# A nanobody against a bacterial ubiquitinyl hydrolase 1

The surface that this nanobody covered on bacterial ubiquitinyl hydrolase 1 was built from two helical stretches and their adjoining loops. Aliphatic and aromatic side chains lay there alongside charged ones and exposed backbone groups. All structures and outcomes were computed rather than measured, with each change judged by how a predictive model rated the interface.

Target sequence: MRLWHSELIPFLPKSQLLAQWRELNSIFKKQDQHILINYIYEYPKEDLYCYTALVLEEMRNRHINIRTIDKMEHYFENVQPSSIYEPFKQHHDIQYLTICYFNLLEKYIRGQKDFTSDQFENLKHFYEEKKEQLN

Starting nanobody: EVQLVESGGGVVQPGGSLRLSCAASGFRLYLYEMYWYRQAAGIERELIAAIQLGGSTYYVDSVKGRFTISRDNSENTMYLQMNSLRAEDTGLYYCARLKIYLLSTDDLDNFIWGQGTLVTVSS

Modelled complex:
Amino acid sequence: MRLWHSELIPFLPKSQLLAQWRELNSIFKKQDQHILINYIYEYPKEDLYCYTALVLEEMRNRHINIRTIDKMEHYFENVQPSSIYEPFKQHHDIQYLTICYFNLLEKYIRGQKDFTSDQFENLKHFYEEKKEQLN
Amino acid sequence: EVQLVESGGGVVQPGGSLRLSCAASGFRLYLYEMYWYRQAAGIERELIAAIQLGGSTYYVDSVKGRFTISRDNSENTMYLQMNSLRAEDTGLYYCARLKIYLLSTDDLDNFIWGQGTLVTVSS
């Protein structure tokens, strides 16, 4: 269980995008405790809201239907976001981006079926450009 | 029960301004993509503006630069600020939400609608 770096959401293969939505719903329902995600509880709930918005916008862009958002509605019922911003900015840094990128690279190299060469090339170009901009 | 109630319509001269409101109940407005449609006499409802979950906005070309969609999460209300109004802007204005999250917007039966508020731009 992990939250992919927020900037990588548009580049996820479909199975990782859908898994991310399922994992978010588990967090909404159970407030899961896991070494790779526990940092999210040190941020305002608005950060997880902004992250969830990125996932849902990408699912919209790919024409993926969702039956319900009941768990999300309950989790955020007392949250009043005033703006949308980059979520988990300190934790989702360039080092975290690199870790997530190489995890996705391994999936591609192992031949994950729903990870097309076009999707991987888009991911690779984004990562390379991001690395150049920071150094 | 999910309900949408539009208000703020009225009669205005060309070049004037109006601000429409859409009060939502039964759900938290900021958790949903929200839409403004308008219907001129004898024409099907047409999309004019939308605001996505993340706050990104869309406008049809005929209103871009003149209309601004916004929301007030604490009041659970969406707004449409309409400036530089023209005669062709006359019609019933509806706010809308999809019945089920992420349904296609191509089918008007996929929406929950308000009752509409009439805007008349008289020359």
């Amino acid at each position: 269980m992990r939250l992919w770096h927020s900037e990588l959401i548009p580049f996820l293969p479909k199975s990782q995008l859908l898994a991310q939505w399922r994992e978010l719903n588990s967090i909404f329902k159970k407030q899961d405790q896991h070494i790779l995600i526990n940092y999210i509880y040190e941020y305002p709930k608005e950060d997880l809201y902004c992250y969830t918005a990125l996932v849902l916008e990408e699912m919209r862009n790919r024409h993926i239907n969702i039956r319900t958002i009941d768990k999300m509605e309950h989790y955020f019922e007392n949250v009043q976001p005033s703006s949308i911003y980059e979520p988990f900015k300190q934790h989702h840094d360039i080092q975290y981006l690199t870790i997530c990128y190489f995890n996705l690279l391994e999936k591609y190299i192992r031949g994950q079926k729903d990870f097309t060469s076009d999707q991987f090339e888009n991911l690779k170009h984004f990562y390379e450009e991001k690395k150049e901009q920071l150094n | 029960e999910v309900q949408l109630v539009e208000s703020g319509g009225g009669v205005v001269q060309p070049g004037g301004s109006l601000r429409l409101s859409c009060a939502a109940s039964g759900f938290r407005l900021y958790l949903y993509e929200m839409y403004w449609y308008r219907q001129a006499a004898g024409i099907e409802r047409e999309l004019i503006a939308a605001i996505q979950l993340g706050g990104s906005t869309y406008y049809v070309d005929s209103v871009k630069g003149r209309f601004t969609i916004s929301r007030d999460n604490s009041e659970n209300t969406m707004y449409l600020q309409m400036n530089s109004l023209r005669a062709e802007d006359t019609g019933l204005y509806y706010c809308a939400r999809l019945k089920i999250y992420l349904l296609s917007t191509d089918d008007l039966d996929n929406f929950i609608w308000g009752q509409g508020t009439l805007v008349t731009v008289s020359s």

Residues are numbered sequentially along each chain, not by an antibody scheme. At the start, the binder's CDR1 residues Y30, L31 and Y32 together covered target Y49, I69, E73 and P81, while binder E33 formed a salt bridge with target R60. In CDR2, L53 lay against target Y49, A53 and L56, and in CDR3, Y101 met target L56, I66 and I69. Each trial modified the current lead, the best design up to that point, and was compared with it.

## 1. L31H/I100Q

When L31H/I100Q was tried, predicted binding to the target dropped. L31 in CDR1 had rested against target Y49 and E73, and I100 in CDR3 against target R67. Both replacements were more polar, which may have weakened this packing, but the variant could not be placed reliably and the two effects could not be separated. The starting design remained the current lead.

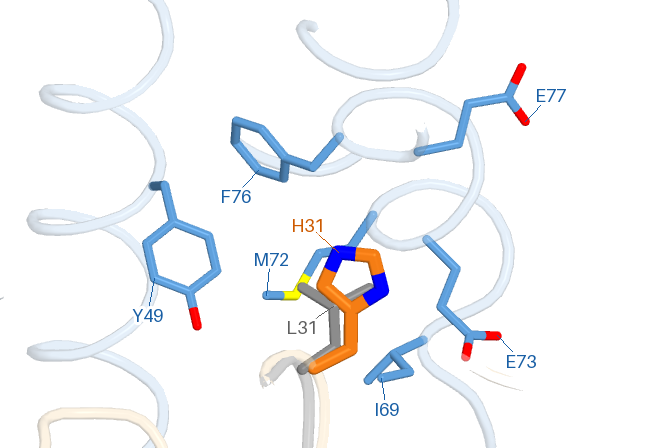
Binder L31H near target Y49, E73 and F76, with the old side chain in gray, the new one in orange and target residues in blue. Dashes in these pictures mark polar contacts in a single prediction; the text follows the consensus of the predictions, so the two can differ.

## 2. Y30K

With Y30K, binding was expected to be far poorer. This CDR1 tyrosine had lain against target Y49 and P81 and hydrogen-bonded to the backbone of target F76 and V79, while its own backbone bonded to Y49. No dependable pose emerged for the variant. A flexible, charged lysine probably could not replace a flat ring that both packed and held a hydroxyl in position.

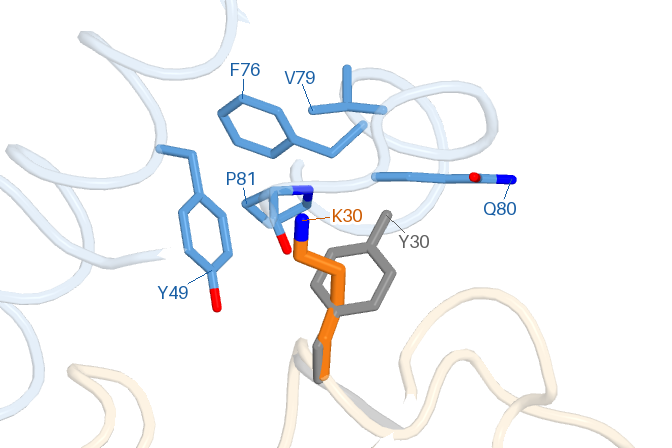
Binder Y30K, overlaid on the earlier design's pose, with target Y49, F76, V79 and P81.

## 3. E33D

E33D made predicted binding stronger. The CDR1 glutamate had both packed against target R60 and formed a salt bridge with it; aspartate, shorter by a methylene group, kept only the salt bridge. Elsewhere, binder Q52 gained packing and a hydrogen bond with R60, and binder Y30 gained contact with target V79, although the backbone of binder L103 lost its bond to R60. The shorter acid may have preserved the charge pair while letting its neighbours settle more favorably. This variant became the current lead.

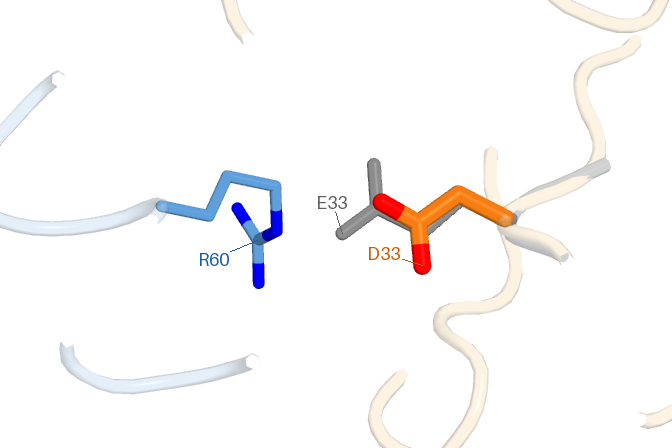
Binder E33D beside target R60.

## 4. L31V/L53R

On trying L31V/L53R, binding fell sharply, according to the model. In the current lead, binder L31 contacted target Y49, E73 and F76, and binder L53 sat among target Y49, A53, L56 and M72. Valine shortened one side chain, and arginine brought a charge to the nonpolar surroundings of the other. Either could have been responsible, and the variant had no trustworthy pose to distinguish them.

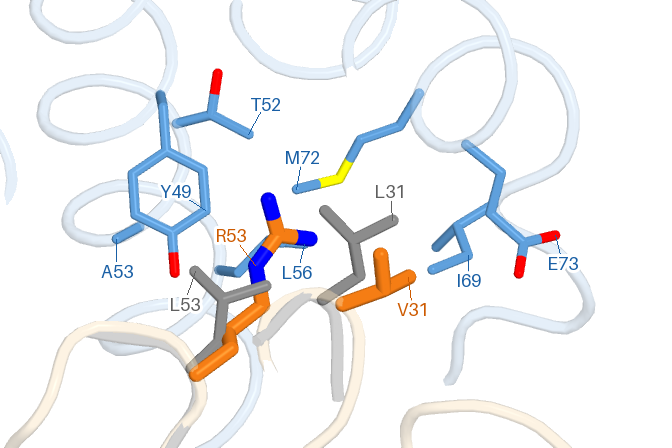
Binder L31V/L53R, overlaid on the earlier design's pose, with target Y49, A53, L56, M72 and E73.

## 5. G54I

Once G54I was made, the expected binding was much poorer. G54 in CDR2 had only grazed target A53 and I84, so lost contacts did not explain the result, and the variant's placement was uncertain. There may have been no room for a branched side chain, or the loop may have needed a backbone conformation that glycine adopts more easily.

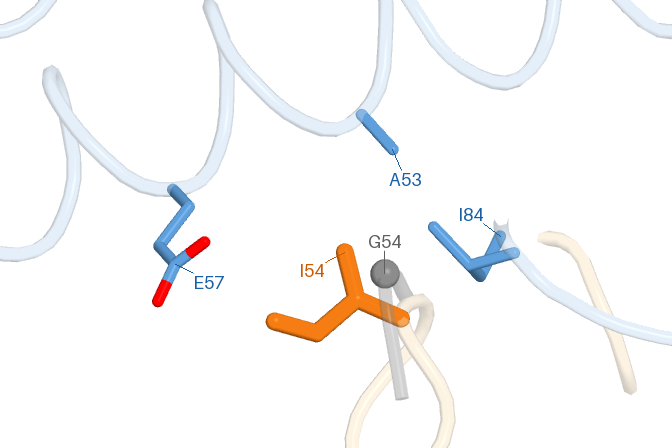
Binder G54I with target A53, E57 and I84.

## 6. L53W

L53W made modelled binding far weaker. Besides fitting among target Y49, A53, L56 and M72, the binder's leucine had hydrogen-bonded to Y49 through its backbone. Tryptophan kept the position hydrophobic, yet the model found no convincing arrangement for it. The likely difficulty was size and shape, since a rigid double ring cannot easily occupy a space suited to leucine.

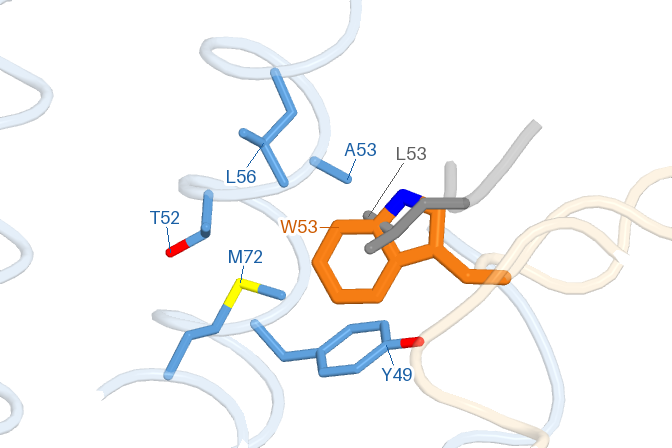
Binder L53W among target Y49, A53, L56 and M72.

## 7. G54V/Y101S

G54V/Y101S was tried, and computed binding dropped steeply. Binder Y101 had covered target L56, I66 and I69 and made a main-chain hydrogen bond with target R67, whereas binder G54 made little contact. Serine would leave much of that hydrophobic patch bare, and valine might crowd the CDR2 loop as proposed for isoleucine. The complex was poorly defined, and neither substitution could be blamed alone.

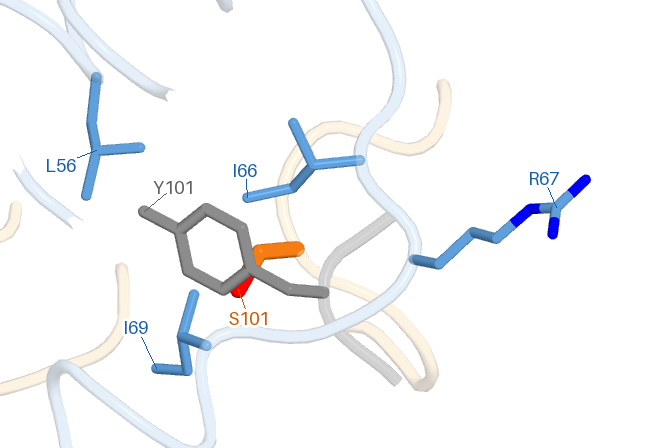
The binder's Y101S substitution with target L56, I66, R67 and I69.

## 8. L31I

With L31I in place, binding was predicted to be far poorer. The binder's leucine had fitted against target Y49, E73 and F76, but its isomer yielded no reliable pose. Isoleucine has the same size and similar hydrophobicity, and differs in branching closer to the backbone. The position therefore appeared to depend on shape, with nonpolar character alone being insufficient.

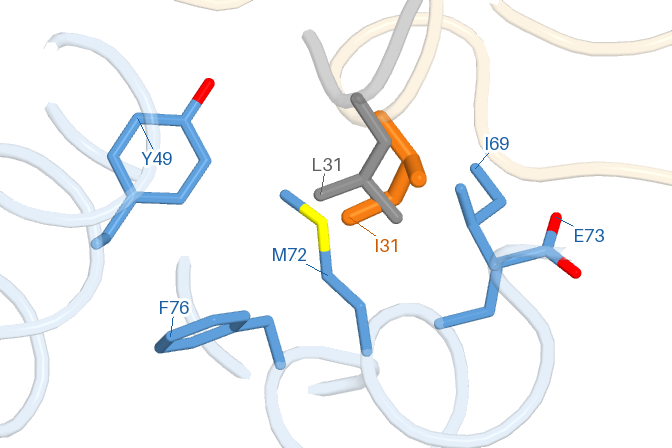
Binder L31I beside target Y49, E73 and F76.

## 9. S56Y/Y101I

S56Y/Y101I greatly weakened predicted binding. S56 in CDR2 had only brushed target E57, while binder Y101 had spread across target L56, I66 and I69. The pair added a bulky ring at the margin and removed one from a well-packed site. The removal seemed the likelier cause, but this trial did not isolate it, and the new contacts could not be assigned.

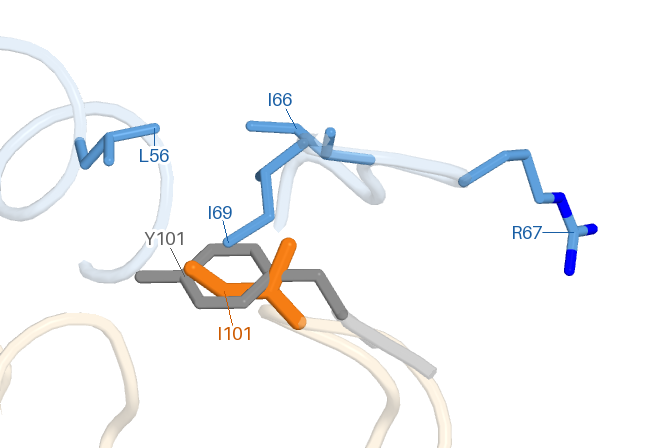
The binder's Y101I substitution near target L56, I66 and I69.

## 10. L31K/Q52H

When L31K/Q52H was tried, binding declined severely in the model, leaving no settled pose. Lysine placed a charge where binder L31 had packed against target Y49, E73 and F76. Histidine replaced the CDR2 glutamine that had touched and hydrogen-bonded to target R60. Given the response to L31I, the lysine could have accounted for the loss, so the effect of histidine remained unknown.

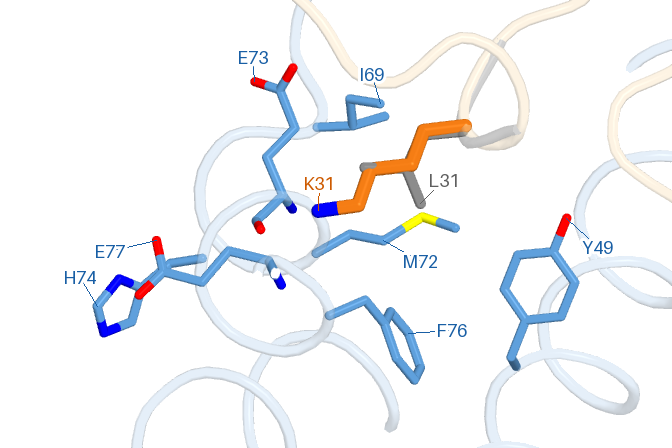
Binder L31K, overlaid on the earlier design's pose, with target Y49, E73, F76 and E77.

## 11. Y101T

With Y101T alone, much poorer binding was expected. The binder's tyrosine ring had spanned target L56, I66 and I69, and the threonine variant could not be positioned with any certainty. Threonine still offered a hydroxyl and the backbone groups needed to pair with target R67, so the missing broad, nonpolar face was the more plausible explanation.

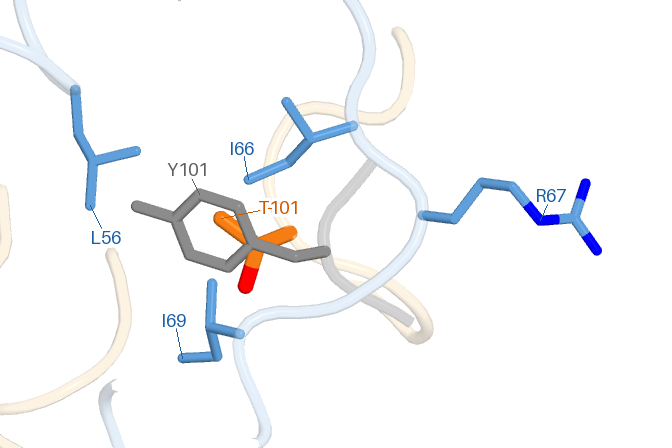
Binder Y101T with target L56, I66, R67 and I69.

## 12. L102W

L102W made computed binding much weaker. In the current lead, this CDR3 leucine made only glancing contact with target I66, too little to explain the loss, and the variant gave no credible complex. Tryptophan may have crowded the target or displaced the loop carrying binder Y101. A light contact need not imply spare room.

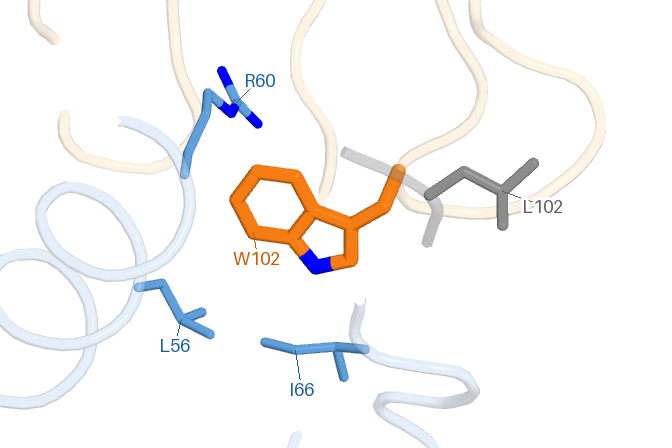
Binder L102W near target L56, R60 and I66.

## 13. Y101I

Y101I was tried by itself, and predicted binding fell heavily. The substitution was thus damaging even without S56Y, its partner in trial 9. Isoleucine was chemically compatible with target L56, I66 and I69, but no secure pose resulted. It probably lacked the reach and flat surface with which the ring had covered them.

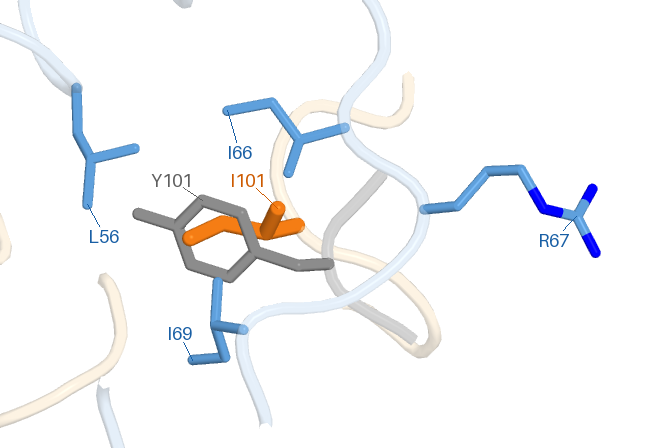
Binder Y101I with target L56, I66, R67 and I69.

## 14. L31R

After L31R, binding was expected to be far poorer. Arginine could in principle have paired with target E73, but the model gave no firm placement to support that. A long, charged side chain presumably could not reproduce leucine's fit against target Y49, E73 and F76. The current lead still carried only E33D.

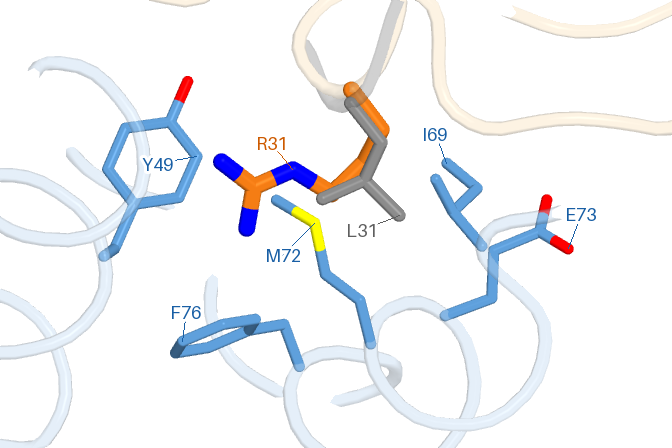
Binder L31R, overlaid on the earlier design's pose, with target Y49, E73 and F76.

## 15. Q52Y

Q52Y strengthened predicted binding. The CDR2 glutamine had both packed against target R60 and hydrogen-bonded to it, and tyrosine retained the packing without the bond. An aromatic face can associate favorably with arginine's flat, positively charged end, which may have outweighed the lost hydrogen bond. Q52Y joined E33D in the current lead.

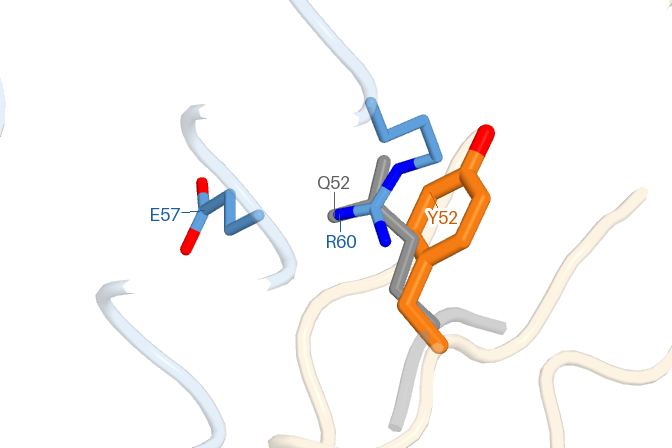
Binder Q52Y with target E57 and R60.

## 16. R28K/L103A

When R28K/L103A was tried, binding rose, according to the model. In CDR1, R28 had skimmed target Q80, and K28 instead skimmed target E77. In CDR3, position 103 stayed in marginal contact with target N65, while neighbouring L102 lost its packing against that residue. These peripheral contacts did not explain the gain, and neither substitution could be credited separately. Both were carried into the current lead.

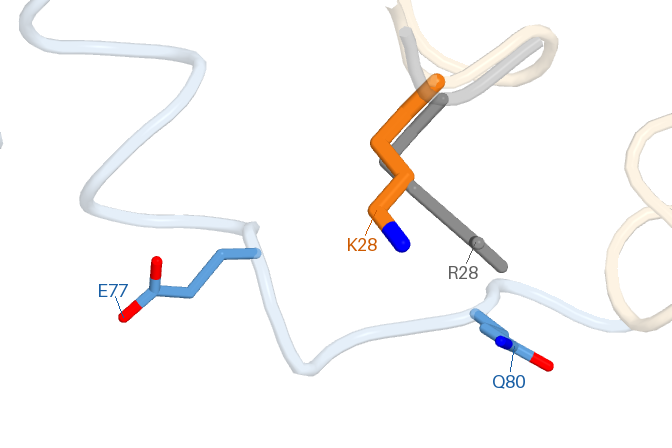
The binder's R28K substitution near target E77 and Q80.

## 17. Y101F

With Y101F, binding was predicted to be comparable. Like the binder's tyrosine, phenylalanine lay against target L56, I66 and I69 and made main-chain hydrogen bonds with target I66 and R67. Set beside the threonine and isoleucine results, this suggested that the ring mattered and its hydroxyl was dispensable. The current lead kept Y101.

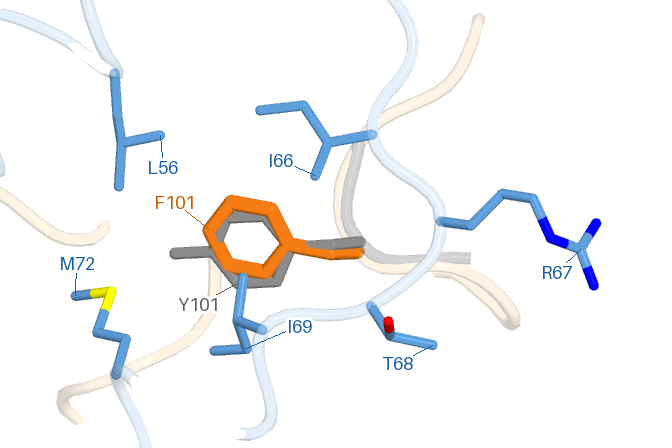
Binder Y101F with target L56, I66, R67 and I69.

## The final design and its interface

The best design of the series came from trial 16 and carried R28K/E33D/Q52Y/L103A. Its predicted binding was far better than that of the start, and its interface was modelled with confidence.

Final nanobody: EVQLVESGGGVVQPGGSLRLSCAASGFKLYLYDMYWYRQAAGIERELIAAIYLGGSTYYVDSVKGRFTISRDNSENTMYLQMNSLRAEDTGLYYCARLKIYLASTDDLDNFIWGQGTLVTVSS

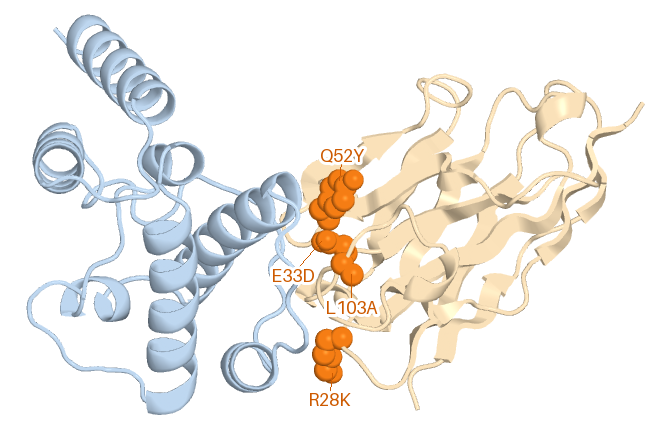
The whole final complex, with the target in pale blue, the binder in pale orange and the side chains that differ from the start as orange spheres.

The predictions favored closely fitted side chains around target Y49: tyrosine at binder position 30, combining packing with hydrogen bonds to the target backbone, and leucines at 31 and 53, with glycine retained at 54. Over target L56, I66 and I69, they favored an aromatic ring at binder 101, either tyrosine or phenylalanine, with the CDR3 backbone paired to that of target I66 and R67. Binder Y32, I100 and framework N73 also made contacts, with target E73, R67 and P81 respectively, but their individual importance was not tested.

At target R60, the preferred partners were a short acid at binder 33 and a tyrosine at 52. At the rim, binder K28 and A103 were favored as a pair. The predictions argued against lysine at binder 30, isoleucine or arginine at 31, tryptophan at 53 or 102, a branched side chain at 54, and loss of the ring at 101. On the nonpolar parts of this surface, matching the shape appeared to matter as much as supplying hydrophobicity.